# Redesigning a Two-Helix Grip on a DprA Winged Helix Domain

The target is a DprA winged helix domain-containing protein from an Acidobacteriota bacterium, and the binder is a minibinder of 67 residues.

Target sequence: MRLALTPETGAESPGAQTASLFQEPSLSPHEKKIYKVLKADEAMHLDEIIEKLELELSSSEIFAAMFELELAGKVKQRPGKNFVRSFSLTCF

Starting binder, the first baseline: MSSRRTKRERRELIWRFYLQSKPETRAEIREVREEGRRDGLSAEEVQKEIKEIIKRFVARLEAVANS

Predicted structure:
Amino acid sequence: MRLALTPETGAESPGAQTASLFQEPSLSPHEKKIYKVLKADEAMHLDEIIEKLELELSSSEIFAAMFELELAGKVKQRPGKNFVRSFSLTCF
Amino acid sequence: MSSRRTKRERRELIWRFYLQSKPETRAEIREVREEGRRDGLSAEEVQKEIKEIIKRFVARLEAVANS
Repeated sequence: MRLALTPETGAESPGAQTASLFQEPSLSPHEKKIYKVLKADEAMHLDEIIEKLELELSSSEIFAAMFELELAGKVKQRPGKNFVRSFSLTCF
Repeated sequence: MSSRRTKRERRELIWRFYLQSKPETRAEIREVREEGRRDGLSAEEVQKEIKEIIKRFVARLEAVANS
């Protein structure tokens, strides 16, 4: 059964309301670039991230921004050299 | 060390530094947050110290990238 109604609560997501109350600090320009390159639900290898951004950011800038994204809970490292977008959201 | 590194070799050096240094840097940040909470520092004051830690981490990344 293809139930598309699981998001019936998603439409009035309270997270959006509480997030508007106070959201994590906005991402820096470098962090935004990395976040946009990442896939929403699929890990991306570090080499691919660097290659997509090497004309805009140095390797050190990429790693620095990646570290800050991890601290903010926006990115998680996966085994190997892989990174994926994450919800800072918690469980529950 | 005086010879030029390929792009791949440079990425590997930076990656190894990142992996090795990340836990220590996270621990420093955690300690600053805990001390700030204990000492009643504002979030802004704590964040300033965290930014200094990250700045040093970035400077070391750059040194590795250019070594």

Structures and outcomes alike are computed: each binding effect was predicted by scoring a modelled interface, and nothing here was measured.

## Trial 1: isoleucine 14 to asparagine, phenylalanine 57 to valine

The first trial changed a residue on each binder helix: isoleucine 14 to asparagine on helix 1 and phenylalanine 57 to valine on helix 2. The predicted binding outcome, with the baseline as the point of comparison, was a large loss, so the baseline stayed as it was. Before the swaps, Ile14 lay against the target's Phe63 and Phe57 against the target's Phe67. Afterward, the model could not place the binder reliably, so there are no new contacts to read. A likely reason is that a polar asparagine and a smaller valine gave the target's phenylalanines less greasy surface to meet, though the trial can't say which swap mattered more.

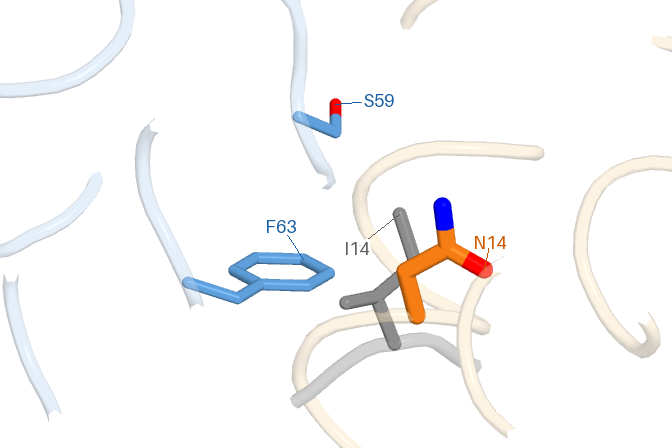
Isoleucine 14 to asparagine near the target's Ser59 and Phe63, with the old side chain in gray, the new one in orange and the target's residues in blue. In every panel, a dashed line is a polar contact in that particular model; the description keeps to bonds found in a majority of the models.

## Trial 2: isoleucine 29 to valine, isoleucine 54 to asparagine

This trial trimmed isoleucine 29 to valine on helix 1 and changed isoleucine 54 to asparagine on helix 2. With both swaps, the binder was expected to bind less tightly than the baseline, which was kept. Ile29 had touched the target's Phe67 and Leu71; Val29 kept only Leu71. At position 54, asparagine held the isoleucine's contact with the target's Glu68 and added Leu71. The shorter valine's lost contact with Phe67 may explain the drop, but asparagine also put a polar group beside greasy Leu71, and the two effects can't be separated.

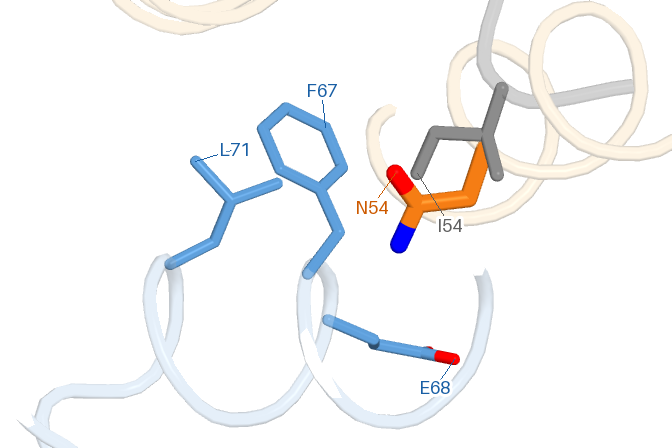
Isoleucine 54 to asparagine, with the target's Phe67, Glu68 and Leu71.

## Trial 3: lysine 22 to arginine, isoleucine 54 to histidine

Here lysine 22 on helix 1 became arginine, and isoleucine 54 on helix 2 became histidine. For this variant, predicted affinity for the target fell relative to the baseline, and neither swap was kept. Yet Arg22 reproduced everything Lys22 had done: contact with the target's Phe67, a salt bridge with its Glu70 and a hydrogen bond to its Gln77. His54 even added hydrogen bonds, to the backbone of the target's Ala64 and to Glu68. The listed contacts don't explain the loss, a reminder that extra hydrogen bonds don't guarantee a better prediction.

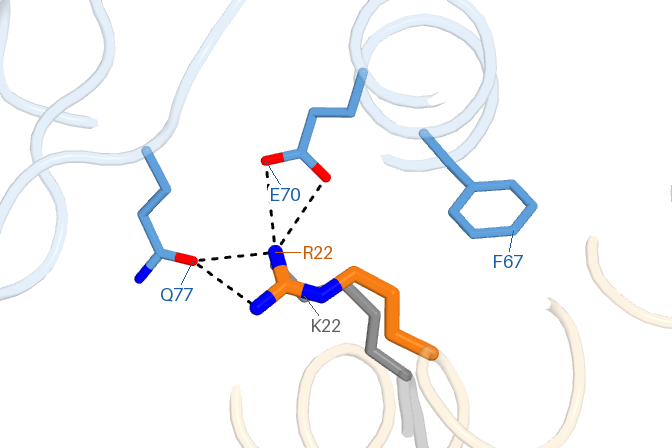
Lysine 22 to arginine, with the target's Phe67, Glu70 and Gln77.

## Trial 4: lysine 7 to arginine, isoleucine 29 to valine

Lysine 7, near the start of helix 1, became arginine, while isoleucine 29 again became valine. With these swaps, the binder was predicted to grip the target worse, and the baseline stood. Arg7 preserved the salt bridge with the target's Glu54, as expected when one positive side chain replaces another. Val29 again kept Leu71 but lost Phe67. The smaller side chain at position 29 is therefore the likelier cause, although it was never tried alone.

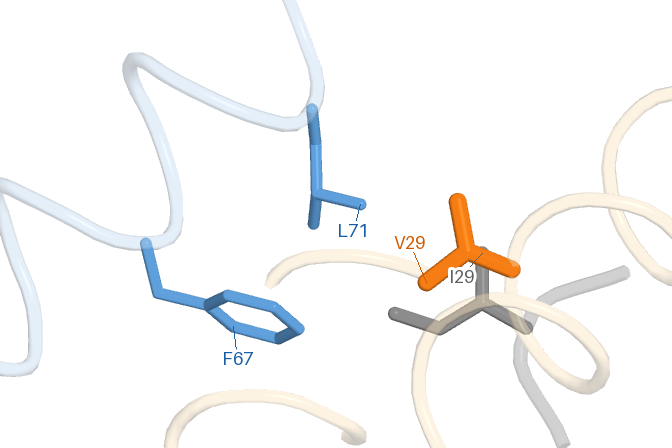
Isoleucine 29 to valine, with the target's Phe67 and Leu71.

## Trial 5: isoleucine 14 to valine, alanine 65 to glutamate

This trial changed isoleucine 14 to valine on helix 1 and alanine 65 to glutamate near the end of helix 2. As a result of the pair, predicted affinity increased, and both swaps were carried into a new baseline. Val14 still rested on the target's Phe63. Ala65 had made no lasting contact, whereas Glu65 formed hydrogen bonds to the backbone of the target's Ser59 and Ser60 and to the side chain of Ser60. Those new polar contacts are the plausible source of the gain, though the trial doesn't isolate them from the valine.

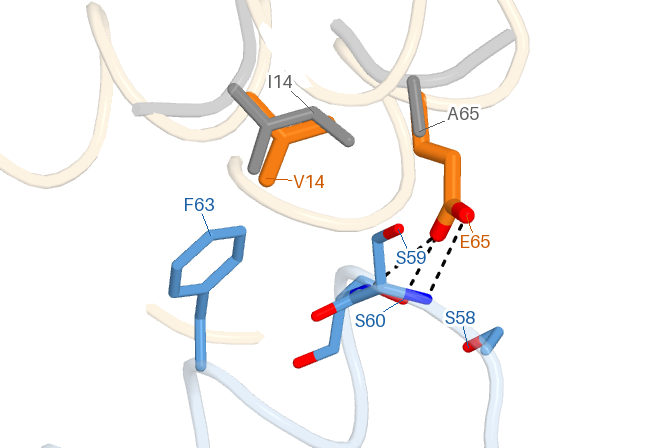
Alanine 65 to glutamate and isoleucine 14 to valine, with the target's Ser58, Ser59, Ser60 and Phe63.

## Trial 6: arginine 33 to lysine, isoleucine 54 to leucine

Arginine 33, on helix 1 and away from the target, became lysine; isoleucine 54 became leucine. The binder with these swaps was modelled to bind the target less avidly than the baseline, which was retained. Position 33 made no lasting contact either way. Ile54 had touched the target's Glu68 and Leu71, but Leu54 met Phe67 instead. Elsewhere, the binder's Tyr18 lost its hydrogen bond to Glu70, and its Arg26 lost Leu71. The loss may reflect this net shift away from Leu71 and Glu70.

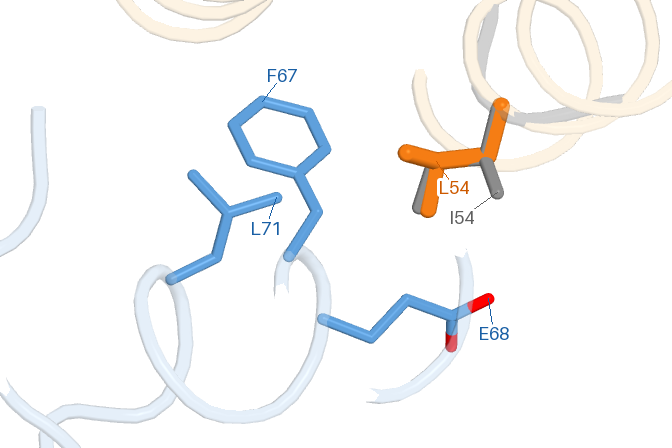
Isoleucine 54 to leucine, with the old binder laid onto the new pose and the target's Phe67, Glu68 and Leu71 shown.

## Trial 7: lysine 7 to leucine, glutamate 65 to arginine

Lysine 7 became leucine, and the recently added glutamate 65 became arginine. The predicted binding outcome, judged against the baseline, was a large loss, so both swaps were dropped. Lys7 had only a fleeting contact with the target's Glu54, and Leu7 had none. Arg65 kept a hydrogen bond to the target's Ser59 but lost those to the serine backbone. The reversed charge at position 65 probably hurt, but the binder's Ile29 and Ile54 also lost Leu71, so the blame is shared.

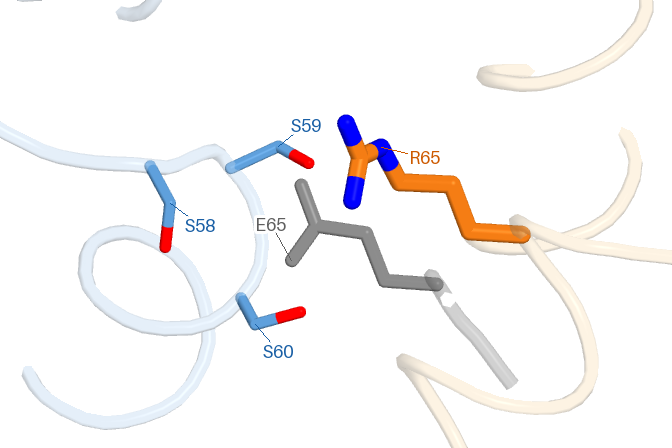
Glutamate 65 to arginine, with the target's Ser58, Ser59 and Ser60.

## Trial 8: phenylalanine 57 to glutamine, glutamate 65 to lysine

On helix 2, phenylalanine 57 became glutamine and glutamate 65 became lysine. With both in place, the binder was expected to bind far less tightly, and the baseline was unchanged. Gln57 left the target's Phe67 for Phe63, while Lys65 kept only a hydrogen bond to Ser59. The whole binder also shifted, and its Arg26 and Ile29 came away from Phe67. Swapping an aromatic side chain for a polar one beside the target's phenylalanines is a likely contributor, as is the reversed charge at position 65.

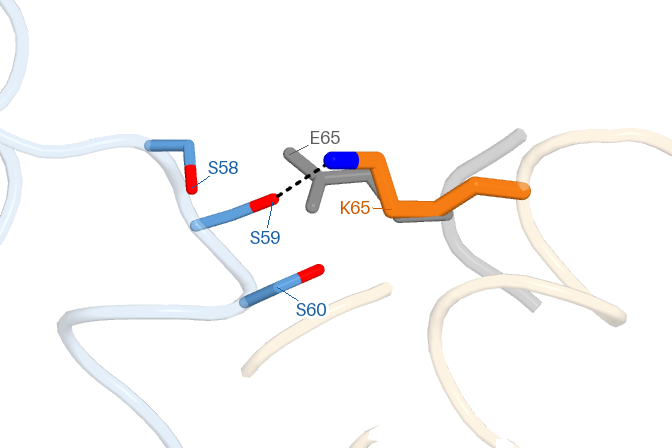
Glutamate 65 to lysine, with the target's Ser58, Ser59 and Ser60.

## Trial 9: tyrosine 18 to serine, arginine 33 to lysine, valine 58 to leucine

This trial changed tyrosine 18 to serine and arginine 33 to lysine on helix 1, and valine 58 to leucine on helix 2. Predicted affinity for the target rose relative to the baseline, and all three swaps were carried forward. Ser18 gave up the tyrosine's contacts with the target's Phe63, Phe67 and Glu70, keeping only a marginal touch on Phe63. Lys33 still met nothing. Leu58 kept Ala64 and added Ser60, while the binder's Ile54 gained Phe67. The larger leucine may have more than repaid the lost tyrosine, but the trial doesn't separate them.

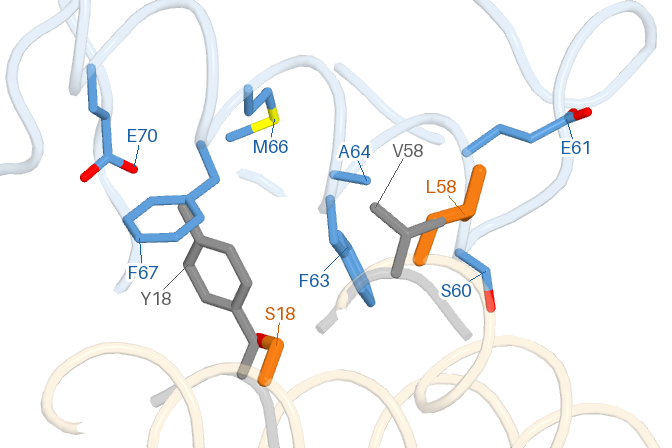
Tyrosine 18 to serine and valine 58 to leucine, with target residues including Ser60, Phe63, Ala64, Phe67 and Glu70.

## Trial 10: alanine 27 to arginine, isoleucine 54 to leucine

Alanine 27, on helix 1 and clear of the target, became arginine, and isoleucine 54 became leucine once more, now on a different baseline. With these swaps, the binder was predicted to grip the target better, and both were carried forward. Position 27 made no lasting contact before or after. Leu54 kept the target's Phe67 and Glu68 and added Leu71, which the binder's Arg26 also regained. The fuller greasy contact probably helped. Since leucine 54 accompanied a loss in trial 6, its value seems to depend on its surroundings.

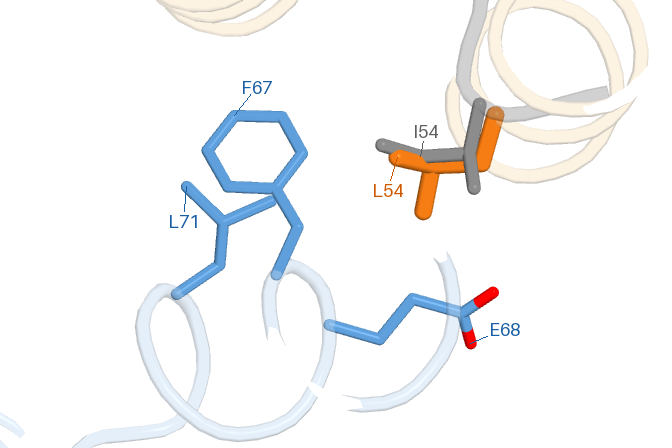
Isoleucine 54 to leucine, with the target's Phe67, Glu68 and Leu71.

## Trial 11: arginine 11 to methionine, leucine 54 to arginine, leucine 61 to methionine

Arginine 11 on helix 1 became methionine; on helix 2, leucine 54 became arginine and leucine 61 became methionine. As a result, predicted affinity decreased, and the baseline held. Met11 kept the target's Ile50 and added Ser59 and Phe63, and Met61 also gained neighbors. Arg54, however, kept only Glu68, losing Phe67 and Leu71. A charged side chain at this greasy spot is the likeliest problem, though the swaps came as a set.

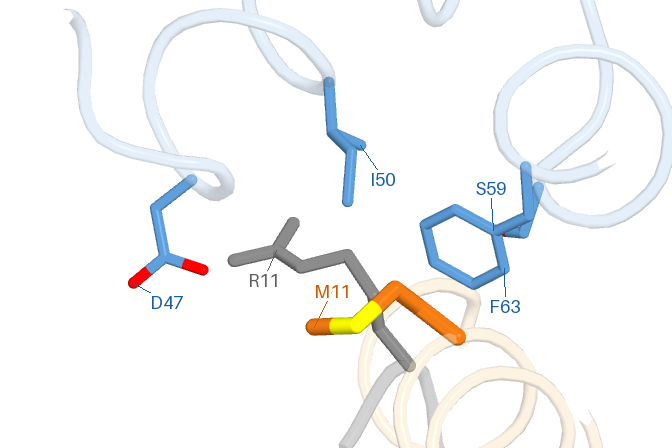
Arginine 11 to methionine, with the target's Asp47, Ile50, Ser59 and Phe63.

## Trial 12: leucine 54 to glutamine, phenylalanine 57 to alanine, glutamate 62 to aspartate

All three swaps sat on helix 2: leucine 54 to glutamine, phenylalanine 57 to alanine and glutamate 62 to aspartate. This binder was modelled to bind the target less avidly than the baseline, which remained in place. Gln54 kept the target's Glu68 but lost Phe67 and Leu71. Ala57 lost its hold on Ala64 and Phe67 altogether. Asp62 kept its backbone hydrogen bond to Ser60. The loss of greasy surface at positions 54 and 57 fits the result, without showing which counted more.

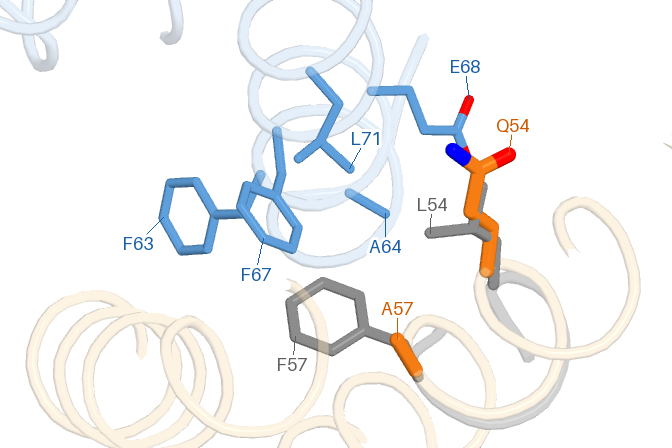
Leucine 54 to glutamine and phenylalanine 57 to alanine, with the target's Phe63, Ala64, Phe67, Glu68 and Leu71.

## Trial 13: leucine 58 to methionine, leucine 61 to methionine, glutamate 65 to aspartate

Also on helix 2, leucines 58 and 61 both became methionine, and glutamate 65 became aspartate. The predicted binding outcome, measured against the baseline, was a large loss, and none of the swaps was kept. Met58 matched the leucine's contacts with the target's Ser60, Glu61 and Ala64. Met61 gained Phe63 and Ala64 but lost its backbone hydrogen bond to Ser60. Asp65 only grazed Ser59 and Ser60, perhaps because its side chain is shorter, which makes it a leading suspect rather than a proven cause.

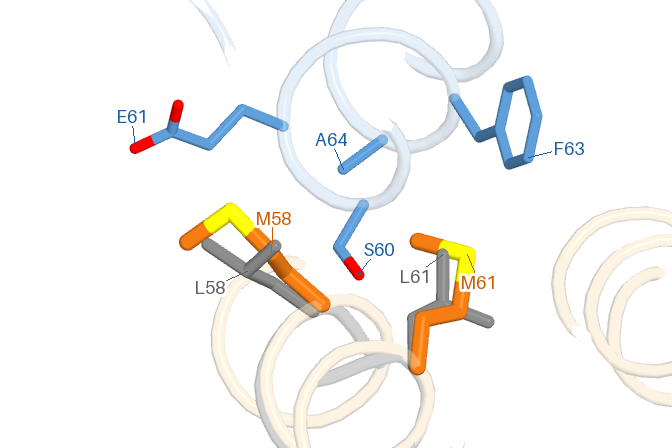
Leucines 58 and 61 to methionine, with the target's Ser60, Glu61, Phe63 and Ala64.

## Trial 14: threonine 25 to valine, leucine 58 to valine, glutamate 65 to aspartate

Threonine 25 on helix 1 became valine, leucine 58 returned to valine, and glutamate 65 again became aspartate. With this trio, the binder was expected to bind less tightly, so the baseline carried on. Val25 still touched the target's Phe67. Val58 lost Ser60 and Glu61, leaving only light contact with Ala64 and Glu68. Asp65 held on to Ser60 this time but lost the backbone of Ser59. Smaller side chains at positions 58 and 65 plausibly weakened the fit, in shares the trial can't divide.

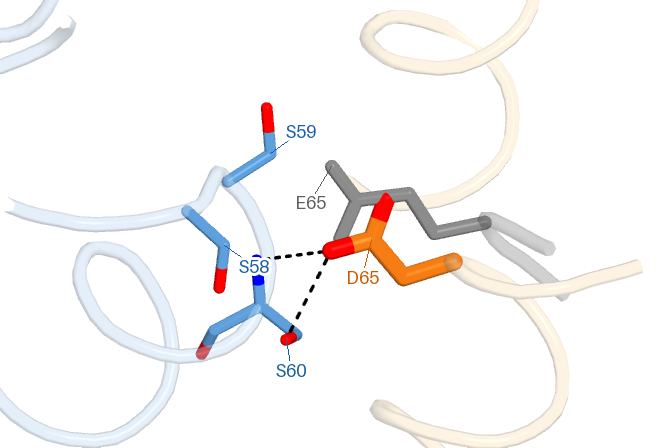
Glutamate 65 to aspartate, with the target's Ser58, Ser59 and Ser60.

## Trial 15: glutamine 20 to serine, aspartate 39 to arginine

Glutamine 20 became serine and aspartate 39 became arginine, both on helix 1. For this variant, predicted affinity stayed about level with the baseline, which was left unchanged. Neither position made lasting contact with the target before or after, so even a reversed charge at position 39 had little to act on.

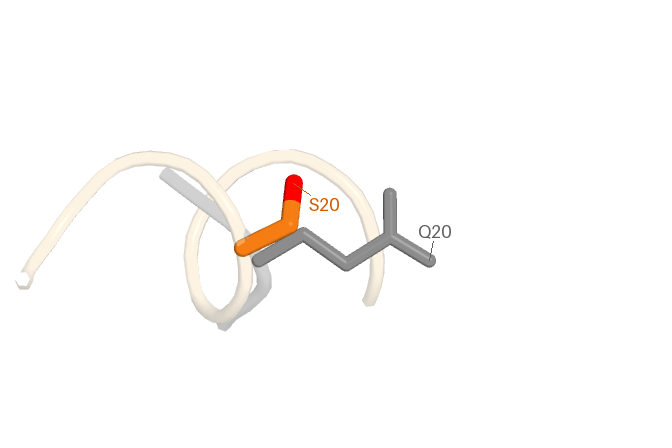
Glutamine 20 to serine, with no target residue close enough to be drawn.

## Trial 16: glutamine 20 to serine, lysine 51 to glutamine

The serine at position 20 returned, this time with lysine 51 on helix 2 changed to glutamine. With these swaps, the binder was predicted to grip the target about the same, and the baseline stayed. Both positions faced away from the interface. The binder's Leu61 did pick up the target's Ala64, but with no clear change in the prediction.

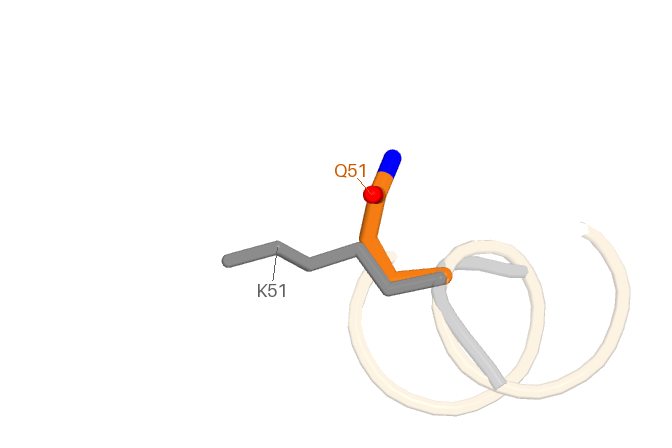
Lysine 51 to glutamine, with no target residue close enough to be drawn.

## Trial 17: tryptophan 15 to phenylalanine, threonine 25 to tryptophan

On helix 1, tryptophan 15 became phenylalanine and threonine 25 became tryptophan. As a result, predicted affinity decreased, and the baseline was kept. Phe15 still met the target's Leu46, Phe63 and Lys81 but lost Phe83, which the larger tryptophan had reached. Trp25 touched Phe67, just as threonine had. The binder's Glu65 also lost its hydrogen bond to the backbone of Ser59. The smaller aromatic ring at position 15 may be to blame, but the bulky Trp25 can't be cleared.

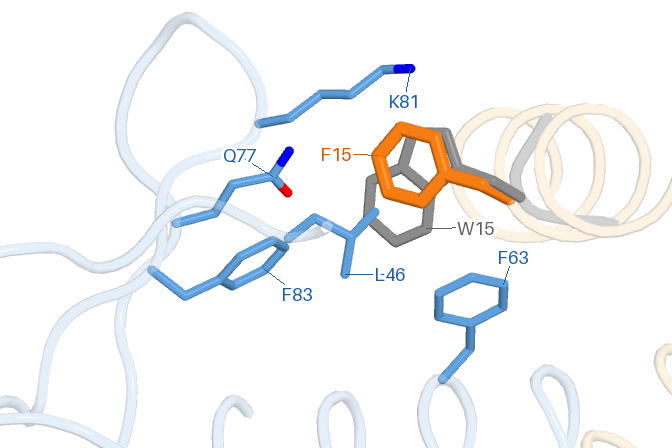
Tryptophan 15 to phenylalanine, with target residues including Leu46, Phe63, Lys81 and Phe83.

## Trial 18: glutamate 31 to arginine, glutamate 52 to arginine

Glutamate 31 on helix 1 and glutamate 52 on helix 2 both became arginine. This binder was modelled to bind the target about as avidly as the baseline, which again stood. Neither position had lasting contact with the target in either form, which fits the flat result despite two reversed charges.

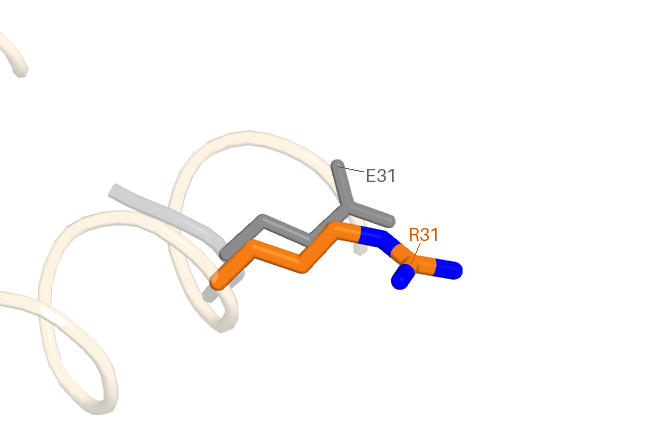
Glutamate 31 to arginine, with no target residue close enough to be drawn.

## The best design and what this target wants

The overall best is the baseline set in trial 10. It carries valine 14, serine 18, arginine 27, lysine 33, leucine 54, leucine 58 and glutamate 65, and its predicted binding is far better than the starting design's.

Final binder: MSSRRTKRERRELVWRFSLQSKPETRREIREVKEEGRRDGLSAEEVQKEIKEILKRFLARLEAVENS

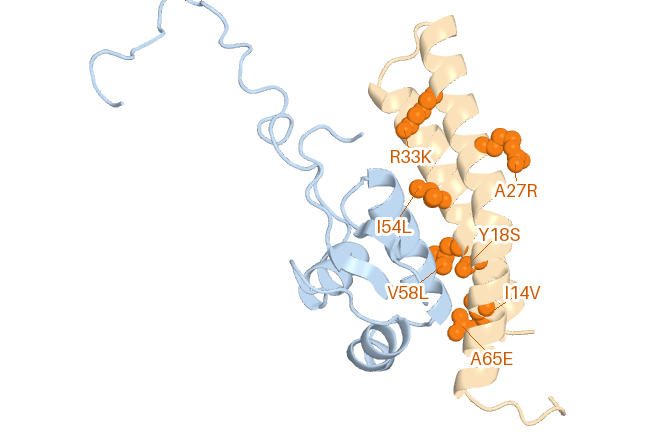
The whole final complex, with the target in pale blue, the binder in pale orange and the side chains that differ from the start as orange spheres.

The predictions favor a greasy core around the target's Phe63, Phe67 and Leu71. On the binder, that means a compact greasy residue at 14, tryptophan at 15, isoleucine at 29, leucine at 54 and 58, and phenylalanine at 57. Polar or charged replacements at 14, 54 and 57 appeared only in losing sets, as did smaller ones at 29 and 57. Leucine 54 lost on one baseline and gained on another, so its support is conditional. Leucine 61 is also worth keeping, since both sets with methionine there lost.

At the edge, position 65 favors glutamate, which reaches the target's Ser59 and Ser60. Arginine, lysine and the shorter aspartate all came with losses, though never alone. Lysine 22, which pairs with the target's Glu70, and glutamate 12, which pairs with its Lys81, suit their oppositely charged partners; arginine 22 came with a loss that its contacts don't explain, and position 12 was never varied. Tyrosine 18 seems dispensable, since serine there came with a gain.

Positions 20, 31, 39, 51 and 52 lie away from the target, and changes there left the predictions about level. For tighter predicted binding, the better places to work are the greasy core and the serine edge.